The nanobody covered a helical face of its target, a bacterial NIPSNAP family protein, and reached onto the neighboring strands. This surface was rich in arginine, with small polar and hydrophobic residues in between. All structures and binding effects described here were predictions from computer models of the interface, and none was measured.

Target sequence: MIVEERVYTTVAGGVPRYLDAWNRLGRDVQIEHLGAPLGVFSCDVGDLNTLTFLWPYTSAGERADRRARLMNDPRFSAFRGAVRDLLVSQRNRILLPVQPLSEGNI

Starting nanobody sequence: QVQLQESGGGLVQAGGSLRLSCAASGSTSRFFEMGWYRQAPGKEREFVAAINIYGSAAYADSVKGRFTISRDNAKNTVYLQMNSLKPEDTAVYYCAVTRGDDDVNVYWGQGTQVTVSS

A model of the two together, with the target as the first chain:
């Protein structure tokens, strides 16, 4: 399993606006193609005006295939268009799960 | 350096047609997505249409069935055919282009005025 972390920095006050558009236009199409995220987070302390999405995949090949389908869906293009003016920067990482120190009982 | 040149704006009567063009130039040979946004006075800029490098197009609900987006990859040019124009389509129309799957690095044109009189 790999996890893609996608971190978006918005304009001031942009996080609630991004989430509103996401729930209306982006959430369903992203879940349809990518599956459910492990989590979606806003920042309470630190780098304010940020959103973090955690997307699990079985492999880099699966990620490539699922993202290609998503990026080719007009509903996602419409969502991206709707939020484009809210976004300032983006940082992405591919993360690997760390095995627990004790199996099953932590 | 990416540069965008919009053309085709102007004054037209309601029910008329206009065709906008935007030629993109710079260090990149291709743009993943090309599109159009518009801004009426006193309003936020809004999405109109986009088309990706594979030819998949998306439209705002307010323009579906009236506007058609197309692109010429050899010329790095995007077109917006605007039919059945209404006074509420009056705005400055901006070309926008992106590379790859990056949601943030958007290059904007200077805009072209479209005015639809009743």
């Amino acid at each position: 399993m790999i996890v893609e972390e996608r971190v978006y920095t918005t304009v001031a006050g942009g996080v609630p606006r991004y989430l509103d558009a996401w729930n209306r236009l982006g959430r369903d199409v992203q879940i349809e193609h990518l599956g459910a995220p492990l989590g979606v987070f806003s920042c309470d302390v630190g780098d304010l005006n940020t959103l973090t999405f955690l997307w699990p995949y079985t492999s880099a090949g699966e990620r490539a295939d699922r993202r290609a389908r998503l990026m080719n869906d007009p509903r996602f293009s419409a969502f991206r268009g709707a939020v484009r003016d809210l976004l300032v920067s983006q940082r992405n990482r591919i993360l690997l799960p760390v095995q627990p120190l004790s199996e099953g009982n932590i | 350096q990416v540069q965008l040149q919009e053309s085709g704006g102007g004054l037209v009567q309601a029910g008329g047609s206009l065709r906008l063009s935007c030629a993109a130039s710079g260090s990149t040979s291709r743009f993943f997505e090309m599109g159009w946004y518009r801004q009426a006075p006193g309003k936020e800029r809004e999405f109109v249409a986009a088309i990706n490098i594979y030819g998949s197009a998306a439209y705002a609900d307010s323009v579906k069935g009236r506007f058609t987006i197309s692109r010429d990859n050899a010329k790095n040019t995007v077109y917006l055919q605007m039919n059945s124009l209404k006074p509420e389509d009056t705005a400055v129309y901006y070309c926008a282009v992106t590379r790859g799957d990056d949601d943030v690095n958007v290059y904007w044109g200077q805009g072209t005025q479209v005015t639809v009189s009743s």

Residues were numbered sequentially along each chain, without an antibody numbering scheme. In the starting model, nanobody CDR1 and CDR2 lay against the target from M71 to R80, and CDR3 reached target R80, R84 and L87 to Q90. Framework residues also took part: Y37, F47 and W108 rested on the target's helical surface, while E44 and R45 paired with target R17 and D85, respectively. All mutations were in the nanobody, and each mutant was compared with its parent, the best design up to that point.

The predicted grip of the D103K mutant on the target loosened. In the parent, this CDR3 aspartate formed a salt bridge with target R80, and its backbone was hydrogen-bonded to target R84 and Q90. The mutant could not be placed reliably. Lysine probably replaced attraction to R80 with repulsion, and D103 was retained.

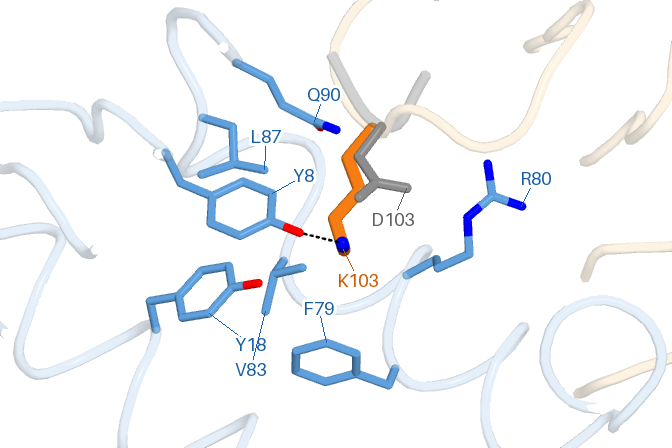
D103K near target Y8, R80, L87 and Q90, with the old side chain in gray, the new one in orange and target residues in blue. These views use one predicted model apiece and draw its polar contacts as dashes; some don't hold up in repeat predictions, and the text doesn't count them.

Making V104L was expected to compromise binding. The CDR3 valine rested on target L87, V88, S89 and Q90, whereas the leucine mutant had no dependable binding mode. Both residues are hydrophobic, so the greater bulk of leucine may have been the difficulty. The starting design remained the parent.

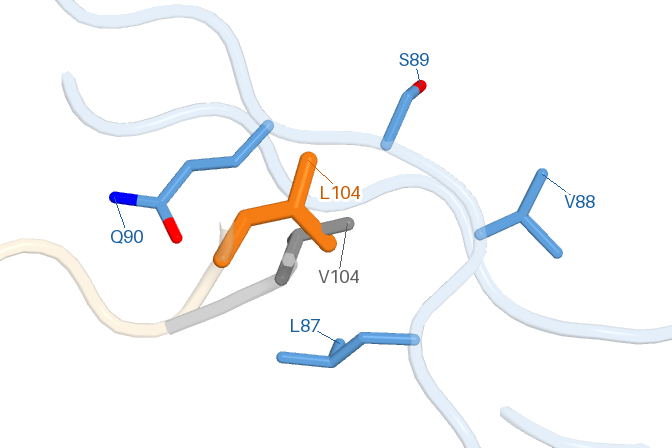
V104L beside target L87, V88, S89 and Q90.

Y54F+T98D yielded a binder predicted to grip the target more firmly than its parent. In CDR2, phenylalanine only grazed target N72, as tyrosine had. In CDR3, T98 had been at the margin of target R80 and R84, and D98 formed salt bridges with both. Nanobody D101 meanwhile lost its contacts with target R67 and M71. A carboxylate next to these arginines was a plausible source of the gain, although neither mutation was tested alone. The double mutant became the parent.

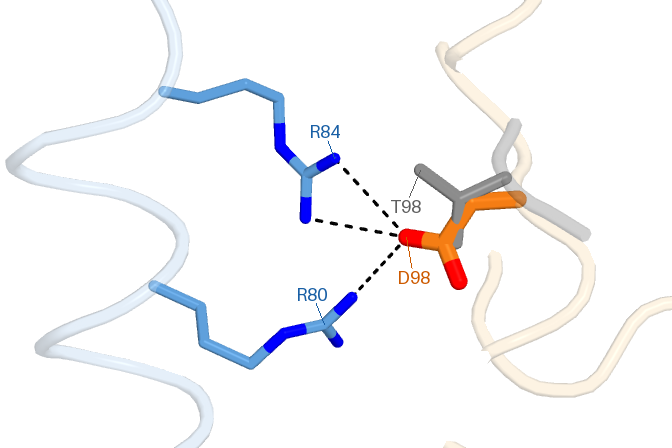
T98D with target R80 and R84.

With N52D, the modelled grip loosened greatly. N52 in CDR2 had been hydrogen-bonded to target N72, and no reliable placement was found for the mutant. Aspartate is nearly the same shape as asparagine, but it is charged and cannot donate a side-chain hydrogen bond, and either difference could have mattered against this neutral partner. N52 was kept.

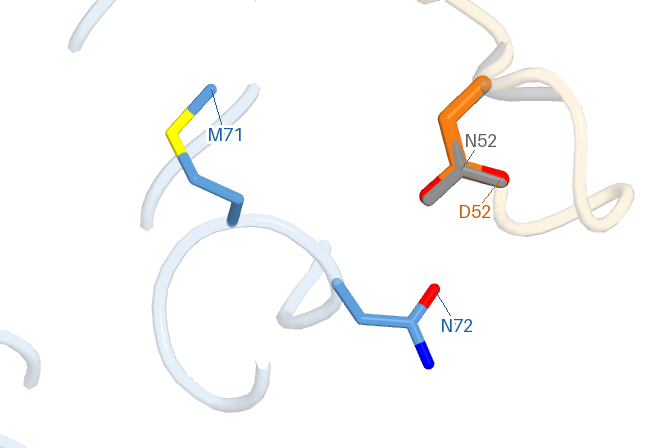
N52D laid onto the parent's pose, with target M71 and N72.

If D103W+V106E were introduced, binding would be severely compromised, according to the prediction. In the current parent, D103 formed salt bridges with target R6 and R80, lay against and hydrogen-bonded to target Y8, and made a backbone hydrogen bond to target Q90. Nanobody V106 rested on target R84. The mutant's position on the target was uncertain. Removing the carboxylate at 103 was a likely cost, consistent with D103K, but the contribution of V106E could not be separated. Neither mutation was carried forward.

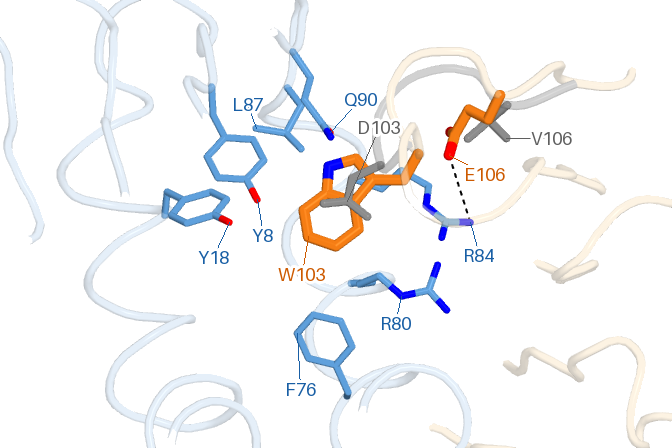
D103W+V106E near target Y8, R80, R84, L87 and Q90.

S56P gave a binder expected to hold the target about as firmly as the parent did. The CDR2 serine had been hydrogen-bonded to the backbone of target N72, and proline instead leaned on target P74. A polar contact thus appeared to have been traded for a nonpolar one of similar value. The parent was unchanged.

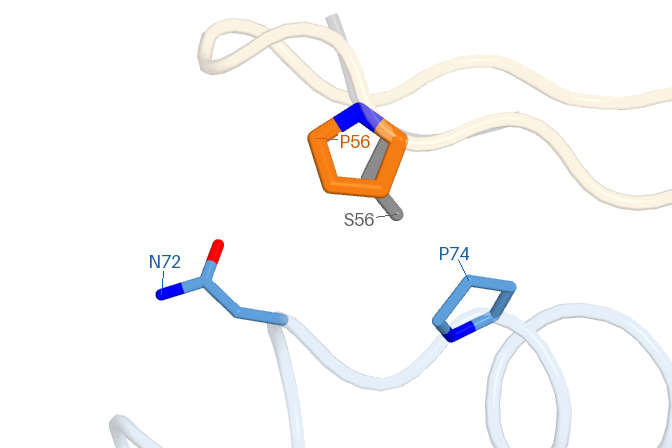
S56P with target N72 and P74.

The computed grip of the N52S mutant neither tightened nor loosened appreciably. Serine preserved the hydrogen bond to target N72, and nanobody F54 settled against the same residue. Taken with N52D, this suggested that position 52 accepted a small neutral side chain able to donate a hydrogen bond. The mutation was not adopted.

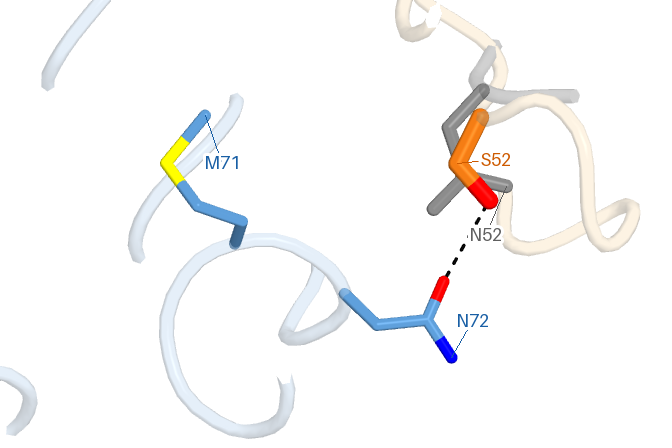
N52S with target M71 and N72.

Making D102W was predicted to compromise binding severely. D102 in CDR3 had made only marginal contact with target R80 and Q90, and tryptophan lay more fully against Q90. The added contact did not explain the result. Possible costs were the indole's bulk and the loss of a negative charge near the target's arginines. D102 stayed in place.

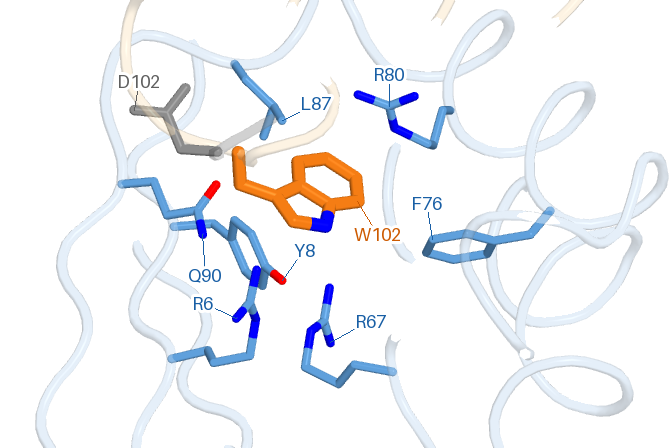
D102W among target R6, Y8, R67, R80 and Q90.

V104I yielded a binder with a weaker predicted grip than the parent's. Isoleucine rested on target L87, S89 and Q90, just as valine did, so the contacts offered no explanation. Since leucine had also been unfavorable, the site may have had little room for an extra carbon, however the side chain branched. Valine was retained.

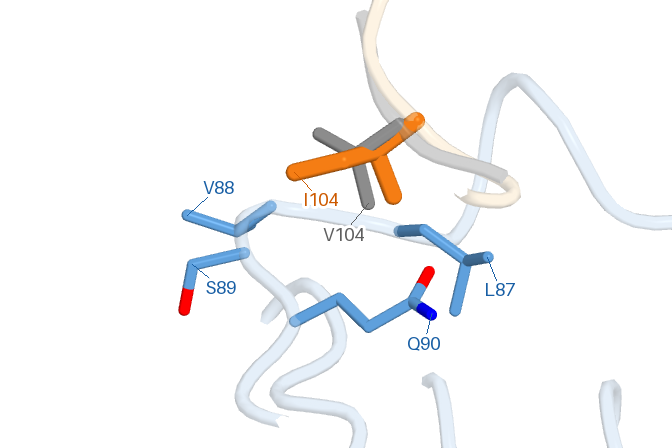
V104I against target L87, V88, S89 and Q90.

The modelled grip of the F54D mutant loosened. Both side chains only brushed target N72, but the neighboring contacts rearranged. Nanobody N52 gave up its hydrogen bond to target N72 for bonds to target S77 and the M71 backbone, and nanobody S56 came to rest on target P74. As at position 52, an acidic residue seemed ill suited to this part of CDR2, perhaps because it disturbed the contacts around N72. The mutation was discarded.

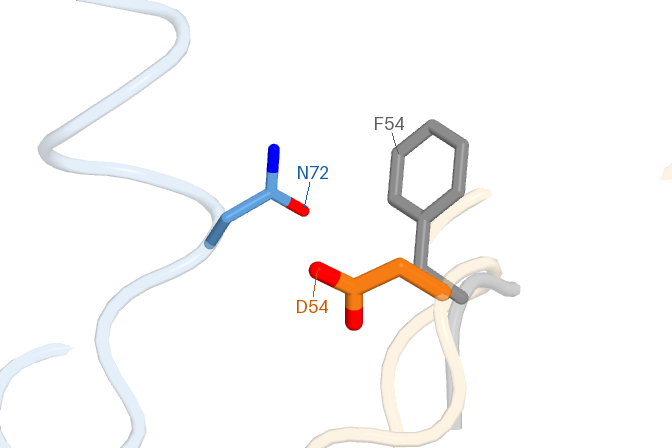
F54D beside target N72.

If D102A were made, binding would be expected to suffer greatly. Alanine made only slight contact with target R6 and Q90, and the adjacent nanobody D103 lost its salt bridge to target R6 and its interactions with target Y8. Both a large and a small replacement had now been costly, so bulk alone was an unlikely explanation. D102, which was kept, may have supplied useful negative charge or helped to position D103.

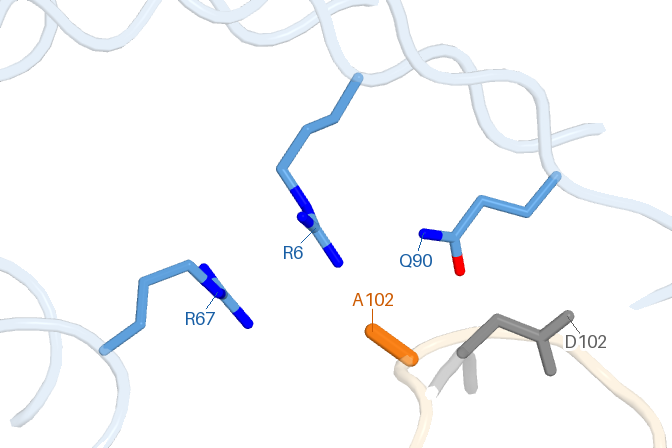
D102A with target R6, R67 and Q90.

G100S produced a binder predicted to grip far less firmly than the parent. The CDR3 glycine had skimmed target M71, while serine skimmed target R80, and nanobody D101 regained its salt bridge with target R67. These contacts did not account for so large a loss. Glycine can adopt backbone angles that are unfavorable for other residues, and the loop may have depended on this. G100 was retained.

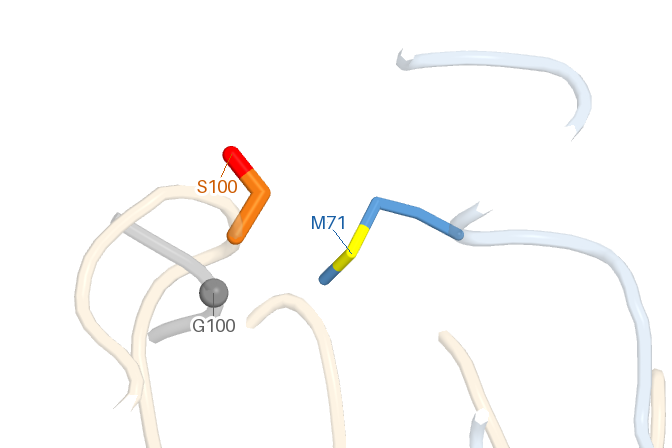
G100S near target M71.

The predicted grip of the F54K mutant tightened. Lysine lay against target N72, which phenylalanine had scarcely reached, although nanobody S56 lost its hydrogen bond to the N72 backbone. The long, flexible side chain probably fitted this surface better than a rigid ring or a short aspartate. The opposite outcomes of F54K and F54D also left room for a charge effect, but no salt bridge appeared. F54K was incorporated into the parent.

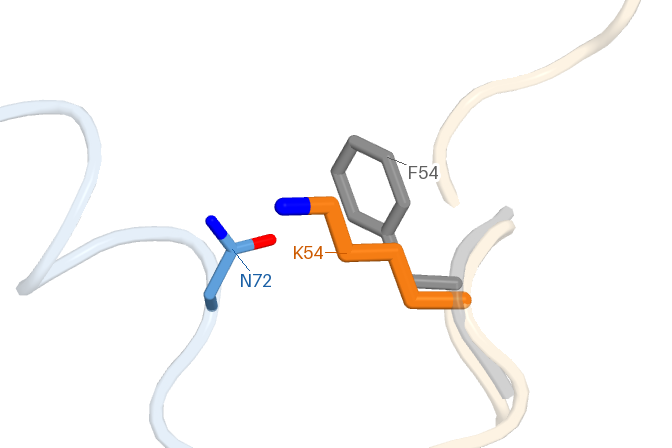
F54K with target N72.

Making A57Y was computed to compromise binding severely. At this CDR2 position, tyrosine was as peripheral to target P74 as alanine had been. Nanobody S56 recovered its hydrogen bond to the target N72 backbone, but nanobody K54 no longer rested on N72. The large ring may have shifted the loop without adding useful contact, though the size of the loss was not evident from these changes. A57 was kept.

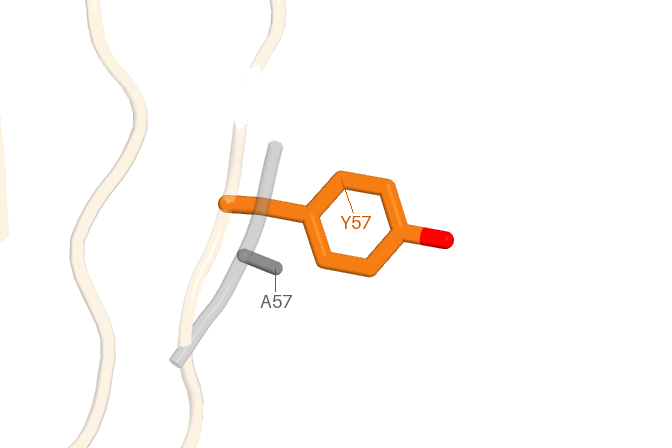
A57Y, with no target residue close enough to be drawn.

S56G yielded a binder expected to grip the target more firmly than its parent. By this stage, serine made only glancing contact with target N72 and P74, and glycine merely grazed P74. The gains came elsewhere: nanobody F32 settled on target N72, nanobody E33 lay against target S77, and nanobody N52 hydrogen-bonded to the N72 backbone. E33 also lost its salt bridge with target R84. Glycine may have let CDR1 and CDR2 seat more closely, a benefit that proline had not offered in the earlier parent. This mutant became the parent.

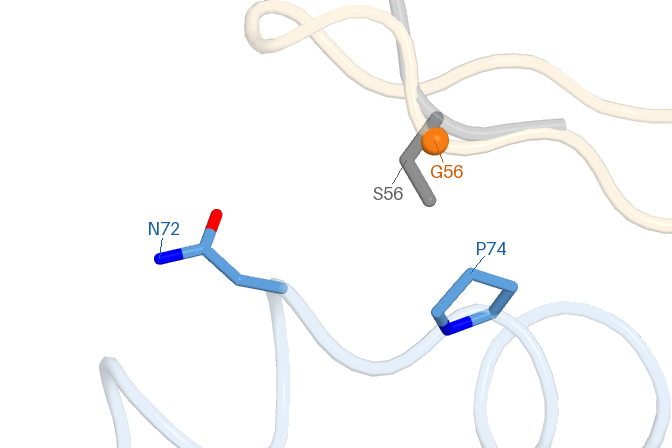
S56G with target N72 and P74.

With E33V, the predicted grip loosened sharply. The CDR1 glutamate had formed a salt bridge with target R80 and had both touched and hydrogen-bonded to target S77. Valine instead lay against target N72, P74 and S77, and the nanobody shifted on the target. Its Y37 exchanged a hydrogen bond to target R84 for one to the S77 backbone, and its F32 left target M71 and N72. New contacts from nanobody A50 to target P74 and from nanobody V106 to target R80 did not compensate. The polar interactions of E33 probably helped to fix the orientation, and it was retained.

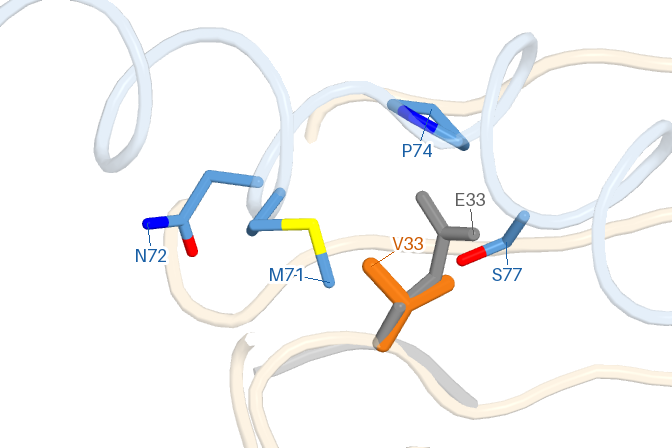
E33V with target M71, N72, P74 and S77, with the parent laid onto the new pose.

If E33M+G56P were introduced, binding would be greatly compromised, as modelled. Methionine made only faint contact with target S77 and R80, while proline rested on target P74. Nanobody F32, N52 and K54 all lost their contacts with target N72, and N52 bonded to the target M71 backbone instead. Loss of the glutamate was a likely contributor, given E33V. However, proline also displaced the favorable glycine, so the two effects could not be separated. Neither mutation was kept.

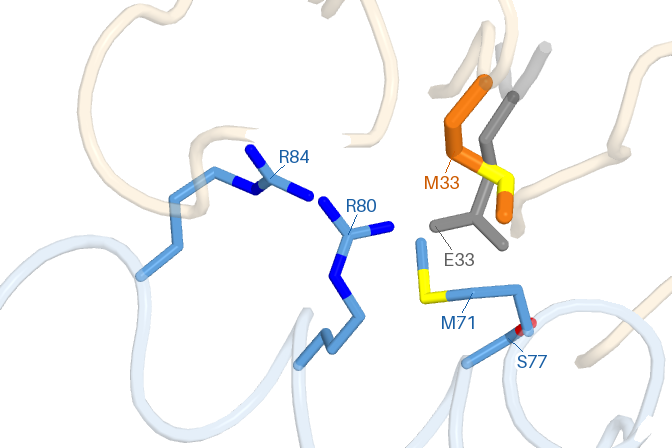
E33M with target M71, S77, R80 and R84.

The best design overall was therefore Y54K+S56G+T98D, with position 54 reached by way of phenylalanine. Its interface was modelled with confidence, and its predicted binding was far better than that of the starting nanobody.

Final nanobody sequence: QVQLQESGGGLVQAGGSLRLSCAASGSTSRFFEMGWYRQAPGKEREFVAAINIKGGAAYADSVKGRFTISRDNAKNTVYLQMNSLKPEDTAVYYCAVDRGDDDVNVYWGQGTQVTVSS

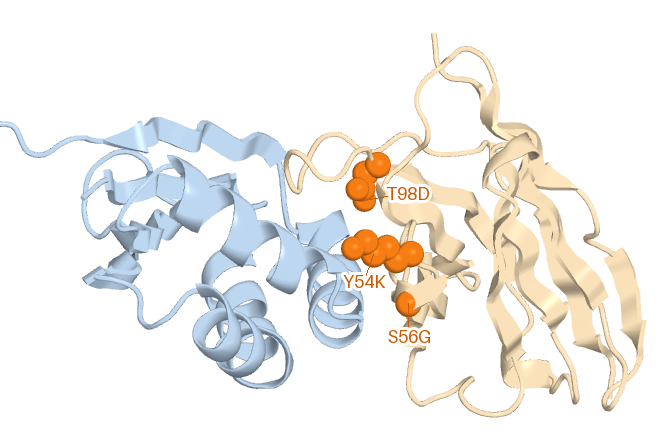
The final complex, with the target in pale blue, the nanobody in pale orange and the side chains that differ from the start as orange spheres.

Overall, the predictions favored carboxylates directed at the target's arginines: nanobody E33 at R80, D103 at R6 and R80, and D98 at R80 and R84, although D98 was introduced only in a double mutant. They also favored keeping D102 and G100 in CDR3 despite their sparse contacts, and valine at 104 against target L87, S89 and Q90. Around target N72 and P74, the preference was for a neutral hydrogen-bond donor at nanobody position 52, lysine at 54, glycine at 56 and alanine at 57. Nanobody F32 and the framework residues Y37, E44, R45, F47 and W108 also carried the modelled interface, but were never varied. The changes to avoid, on these predictions, were removal of the acidic side chains at 33, 102 and 103, aspartate at 52 or 54, and larger residues at 57, 100 or 104.